# Tuning a minibinder against a HigA antidote protein

The target is a HigA family addiction module antidote protein from Hyphomicrobiales.

Target sequence: MTISKSPAIHPGEILRQLYLEPLDMSPYALAKHLNIPRTRIERIVTEKLGITADTALRLAKLFKTTPEYWLNLQNAFDIKSAVAVLEADLANIKELEAA

Starting binder sequence: MSLEEYVIKLLKYFVDEVDKESLKKELRTIFKIVQVKLEKKSAKKIELGIVLAKIAKELGVEIDNIKKLTDEEIEEIVDKLADKIMEKYLNQ

All structures and effects on binding described here are computed predictions, not measurements.

## The helices facing target Leu18, Pro22 and Tyr69

Binder Leu10, in helix 1, rests against target Ile14 and Leu18. What does Leu10→Pro do?

Prediction: Affinity is computed to fall sharply, so the starting design remains the reference, the best so far and the base for each new mutation. The variant cannot be placed reliably on the target. Proline lacks a backbone amide hydrogen and probably disrupts the helix.

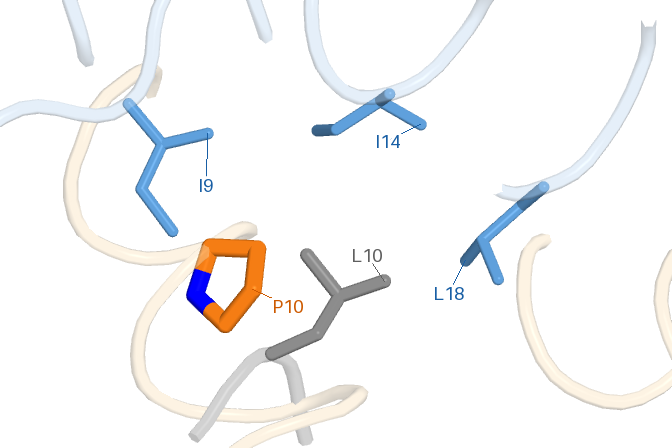
Leu10→Pro overlaid on the earlier pose near target Ile9, Ile14 and Leu18, with the old side chain gray, the new one orange and target residues blue. Each close-up shows one of several predicted models, with close polar atoms joined by dashes; some don't hold up in repeat predictions, and the text doesn't count them.

In helix 3, binder Lys45 touches target Pro22. How does Lys45→Tyr fare?

Prediction: This design is a far poorer predicted binder and is set aside. Its placement is too uncertain for contacts to explain why, though a rigid ring may not fit where flexible lysine does.

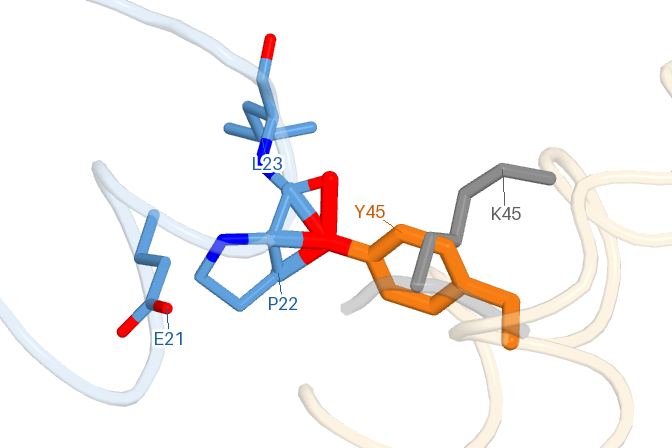
Lys45→Tyr beside target Glu21, Pro22 and Leu23.

Binder Glu26, in helix 2, lies against target Tyr69 and hydrogen-bonds to it. What follows from Glu26→Leu?

Prediction: Modelled affinity rises greatly, and this design becomes the reference. Leucine only grazes target Leu18 and Tyr69, while binder Leu10 gains contact with target Ile9, and binder Phe14 with target Ile14. The likely benefit is removing a charge from greasy surroundings, where a hydrogen bond may not repay the cost of stripping water from a carboxylate.

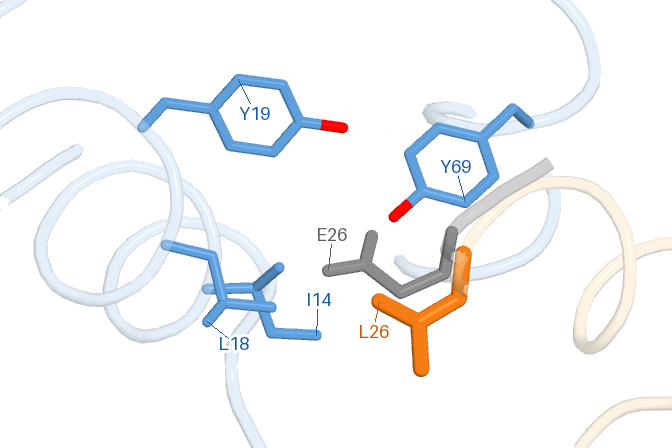
Glu26→Leu among target Ile14, Leu18, Tyr19 and Tyr69.

Next door, binder Lys25 meets target Thr66 and Tyr69. What is the effect of Lys25→Gln?

Prediction: The mutation is computed to be favorable and joins the reference. Glutamine touches target Thr65 and Tyr69, while binder Leu10 loses contact with target Ile14. A shorter, uncharged polar side chain may suit this neutral, hydroxyl-rich patch better than lysine.

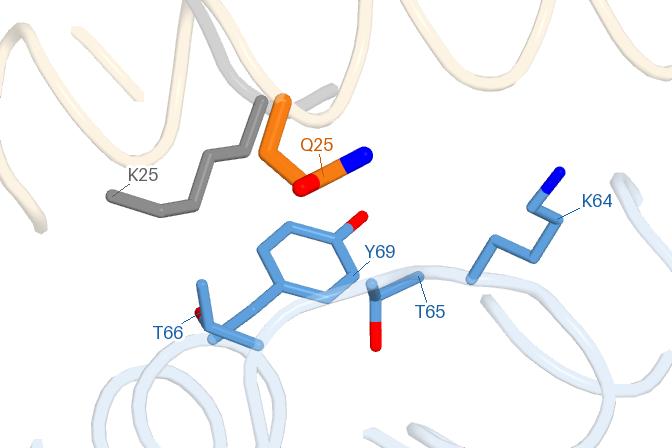
Lys25→Gln near target Lys64, Thr65, Thr66 and Tyr69.

## The hydrophobic surface around target Leu18 and Tyr19

Binder Ile33, in helix 2, sits against target Tyr19, Pro22 and Leu23. What does Ile33→Met do?

Prediction: The mutation is predicted to be neutral, and the reference keeps isoleucine. Methionine reaches the same residues, suggesting that either hydrophobic shape serves.

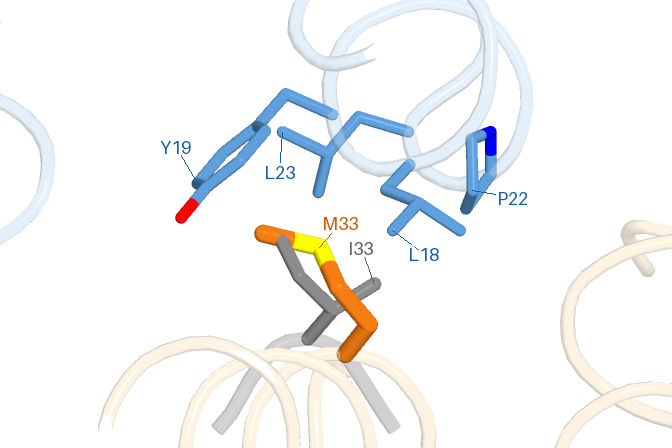
Ile33→Met with target Leu18, Tyr19, Pro22 and Leu23.

Binder Leu10 now leans on target Leu18. How does Leu10→Val compare?

Prediction: This design is predicted to bind more tightly and becomes the reference. Valine still touches target Leu18. Binder Tyr6, Lys9 and Ser22 gain contacts with target Leu18, Ile9 and Tyr69, respectively, while binder Gln25, Ile33 and Leu48 lose some packing. A smaller side chain may let the helices settle differently, but these mixed shifts give no clear explanation.

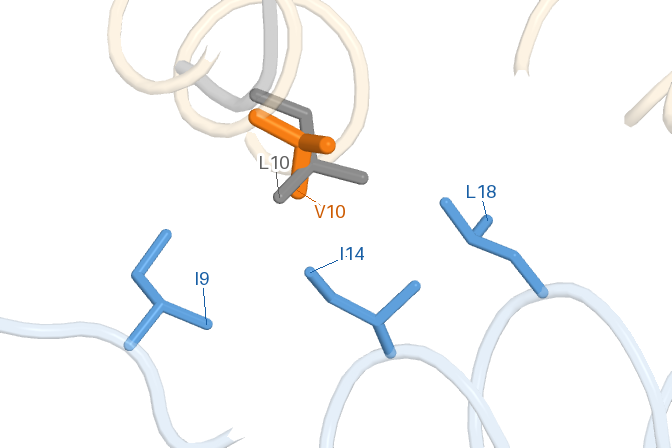
Leu10→Val near target Ile9, Ile14 and Leu18.

Binder Thr29, in helix 2, touches target Tyr19 and shares a hydrogen bond with it. What comes of Thr29→Trp?

Prediction: Computed affinity holds about level, so threonine stays. Tryptophan spreads over target Tyr19, Leu23 and Phe63 and hydrogen-bonds to the backbone of target Leu18. Among other shifts, however, binder Ile33 loses target Tyr19 and binder Val36 loses target Leu23. The large ring may mostly take over surface that its neighbors already cover.

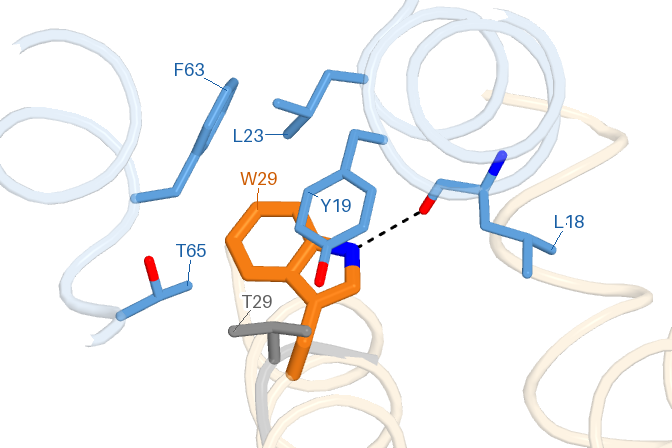
Thr29→Trp with target Leu18, Tyr19, Leu23, Phe63 and Thr65.

In the reference, binder Leu26 contacts target Tyr69. What happens with Leu26→Phe?

Prediction: The design is expected to bind about as well, and leucine is retained. Phenylalanine touches both Leu18 and Tyr69 on the target, while other contacts come and go, including a loss between binder Phe14 and target Ile14. Being nonpolar appears to matter more here than size.

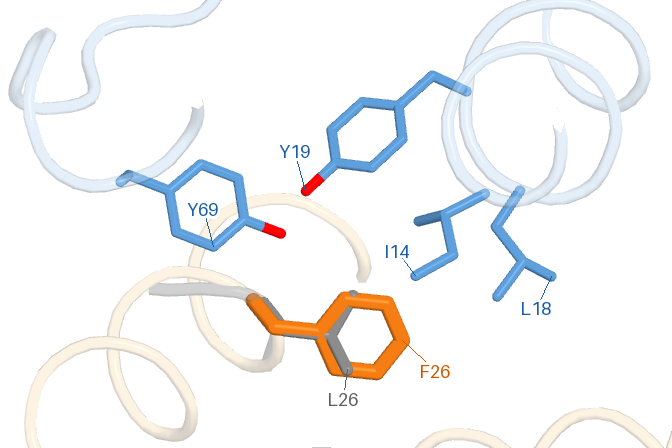
Leu26→Phe among target Ile14, Leu18, Tyr19 and Tyr69.

## The charged contacts at target Asp24 and Lys80

Binder Lys40, in a loop, only brushes target Asp24. What does Lys40→His do?

Prediction: The mutation is computed to be neutral and is not adopted. Histidine also makes only glancing contact with target Asp24, so a positive charge here probably contributes little.

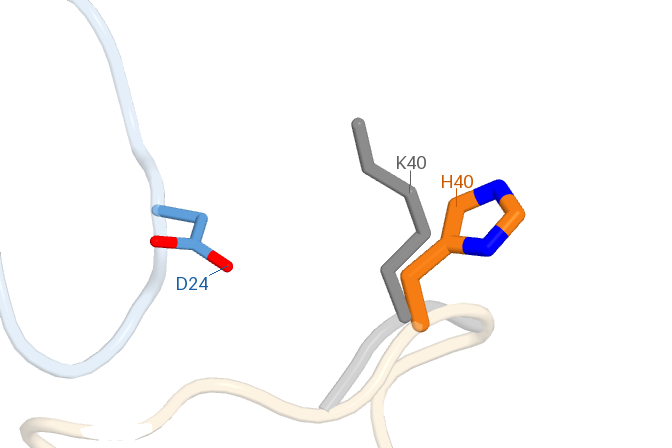
Lys40→His beside target Asp24.

Binder Glu17, in helix 1, forms a salt bridge with target Lys80 and hydrogen-bonds to the side chain and backbone of target Ser4. How does Glu17→Asp fare?

Prediction: Modelled affinity is essentially unchanged, and glutamate stays. Aspartate gives up the backbone bond but keeps the salt bridge and the bond to the serine side chain. The shorter acid apparently reaches far enough.

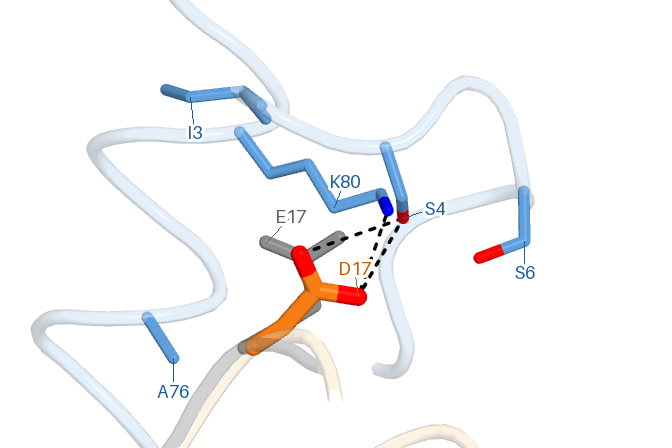
Glu17→Asp with target Ile3, Ser4, Ser6, Ala76 and Lys80.

## The patch around target Tyr69

Binder Gln25 now lies against target Thr66 and Tyr69, hydrogen-bonding to that threonine's backbone and side chain. What is the effect of Gln25→Thr?

Prediction: This is a comparable predicted binder, and the reference keeps glutamine. The new threonine touches target Thr65 and Tyr69 without those hydrogen bonds. Glutamine's advantage over lysine may therefore owe more to shedding charge or length than to specific bonds.

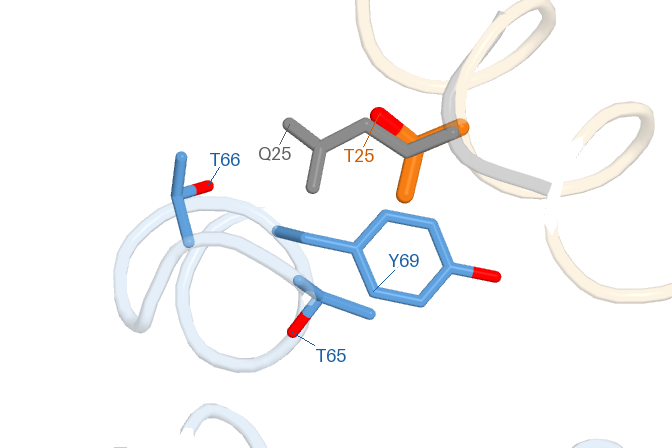
Gln25→Thr near target Thr65, Thr66 and Tyr69.

Binder Phe14, in helix 1, nestles among target Ile14, Tyr69 and Leu73. What follows from Phe14→Tyr?

Prediction: The design is predicted to bind more weakly, so phenylalanine stays. Tyrosine keeps contact with target Tyr69 and Leu73 and adds a hydrogen bond to the former, but it loses target Ile14. Packing also shifts at binder Val10, Leu26, Ile33 and Val36. Fitting a hydroxyl into this largely nonpolar site probably costs more than the bond returns.

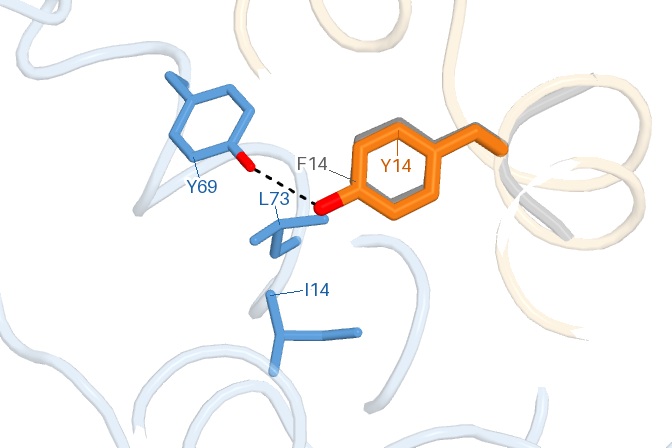
Phe14→Tyr among target Ile14, Tyr69 and Leu73.

## Where helix 2 meets target Tyr19 and Leu23

Binder Ile33 currently touches target Tyr19 and Leu23. How does Ile33→Val compare?

Prediction: The mutation is predicted to be neutral and is not carried forward. Valine keeps both contacts and also meets target Pro22, so isoleucine's extra carbon seems dispensable.

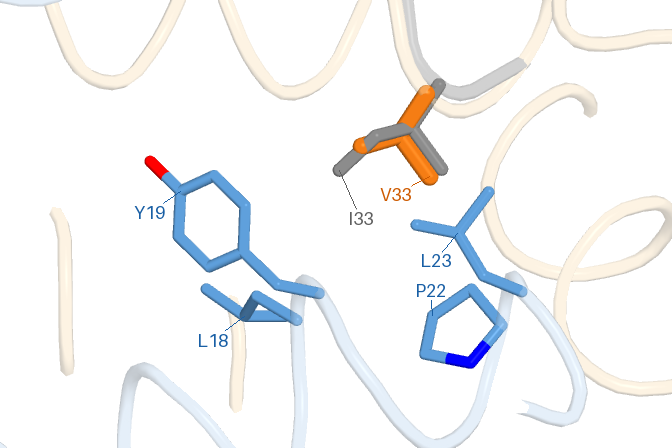
Ile33→Val with target Leu18, Tyr19, Pro22 and Leu23.

Starting again from binder Ile33 against target Tyr19 and Leu23, what does Ile33→Lys do?

Prediction: Computed affinity falls, and the reference stands. Lysine retains both contacts and hydrogen-bonds to the backbone of target Leu18. The penalty for placing a charge on this hydrophobic surface likely outweighs that bond.

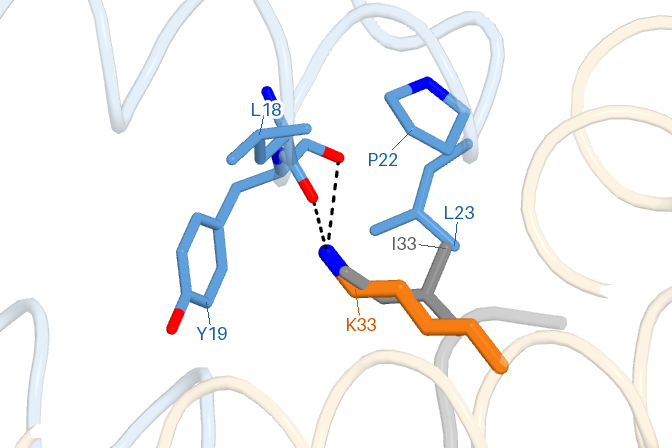
Ile33→Lys near target Leu18, Tyr19, Pro22 and Leu23.

And what of Ile33→Asn, at the same binder position facing target Tyr19 and Leu23?

Prediction: Expected affinity stays about the same, and isoleucine remains. Asparagine touches only target Leu23. Since this polar residue is tolerated along with methionine and valine, lysine's problem is more plausibly its charge than polarity alone.

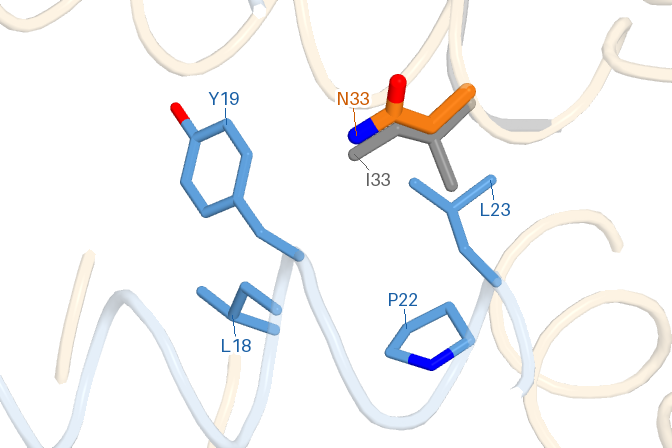
Ile33→Asn beside target Leu18, Tyr19, Pro22 and Leu23.

## The contacts at target Ile9 and Leu23

Binder Lys9, in helix 1, lies along target Ile9. What happens with Lys9→Ile?

Prediction: The mutation is computed to be neutral, so lysine is kept. The binder's new isoleucine only skims target Ile9, perhaps too lightly to profit from being more hydrophobic.

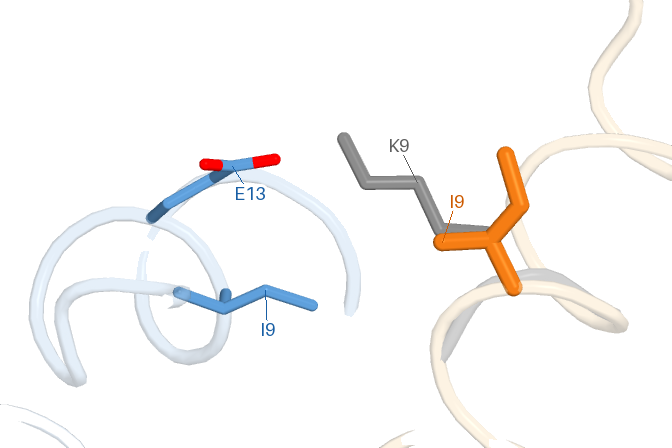
Binder Lys9→Ile near target Ile9 and Glu13.

Binder Leu38, in the loop after helix 2, contacts target Leu23. How does Leu38→Glu fare?

Prediction: Modelled affinity hardly moves, and leucine stays. Glutamate makes no lasting contact with the target, and binder Lys44 loses its hydrogen bonds to target Gln17. These contacts seem to matter little, and the loop may let the charge remain in water.

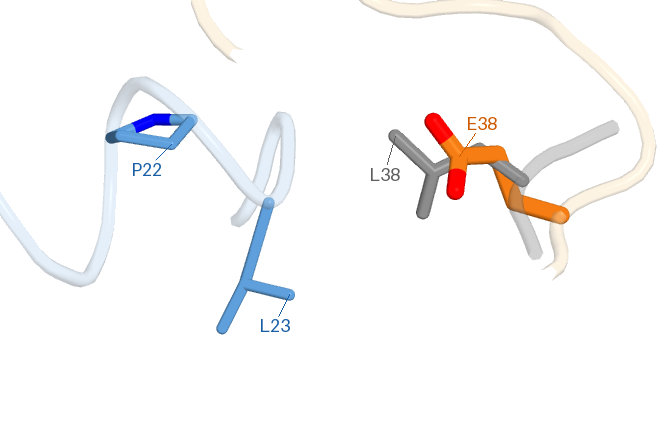
Leu38→Glu near target Pro22 and Leu23.

In the same loop, binder Val36 also touches target Leu23. What is the effect of Val36→Trp?

Prediction: The mutation is predicted to be deleterious and is dropped. Tryptophan still meets target Leu23, and binder Ile33 gains target Pro22. However, binder Leu38 loses target Leu23, and binder Ser42 and Lys44 lose hydrogen bonds to the target backbone at Pro22 and Gln17, respectively. The bulky ring probably pushes the loop out of position.

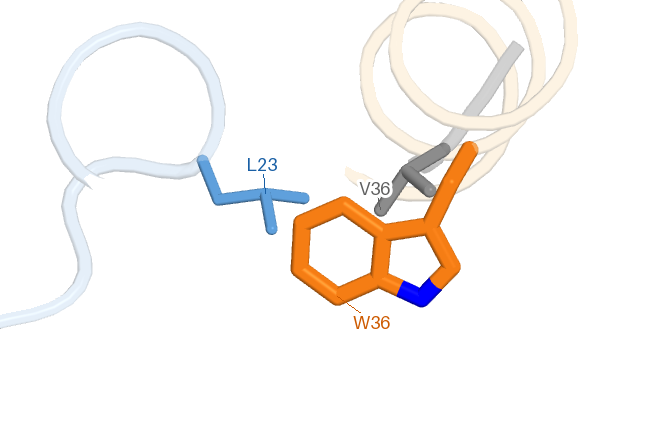
Val36→Trp beside target Leu23.

## The whole interface

The best design combines Glu26→Leu, Lys25→Gln and Leu10→Val. It is a far better predicted binder than the start, and its interface is modelled with confidence.

Final binder sequence: MSLEEYVIKVLKYFVDEVDKESLKQLLRTIFKIVQVKLEKKSAKKIELGIVLAKIAKELGVEIDNIKKLTDEEIEEIVDKLADKIMEKYLNQ

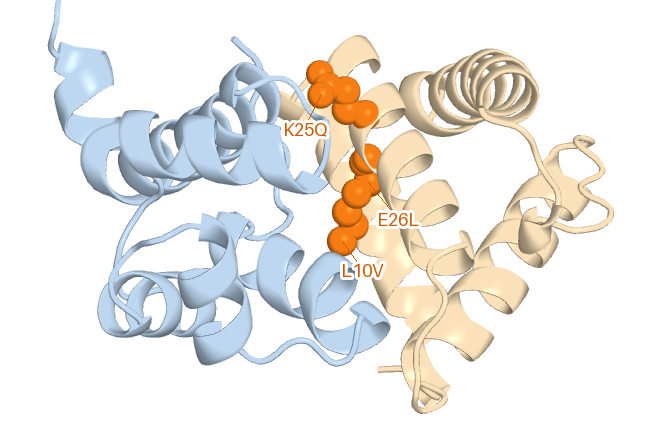
The final complex, with the target pale blue, the binder pale orange and the side chains from Leu10→Val, Lys25→Gln and Glu26→Leu as orange spheres.

The predictions favor an uncharged, largely hydrophobic binder face against target Ile14, Leu18, Tyr69 and Leu73. On the binder, that means leucine or phenylalanine at position 26, phenylalanine over tyrosine at 14, compact valine at 10, and neutral, polar glutamine or threonine at 25. Facing target Tyr19 and Leu23, binder position 33 accepts varied uncharged side chains, while nearby position 36 prefers valine to tryptophan.

Either acid serves at binder position 17, opposite target Ser4 and Lys80, and binder positions 9, 29, 38 and 40 tolerate the replacements tried. Binder Tyr6 and Tyr13 hydrogen-bond to target Glu13 and the backbone of target Ile9, and binder Lys44 pairs with target Glu21, but no design mutates them to test their worth.

On the binder, the predictions argue against proline at 10, lysine at 25 or 33, glutamate at 26, tryptophan at 36 and tyrosine at 45. They also suggest that an extra hydrogen bond is a poor reason to bring a charge or hydroxyl onto this target's hydrophobic surface.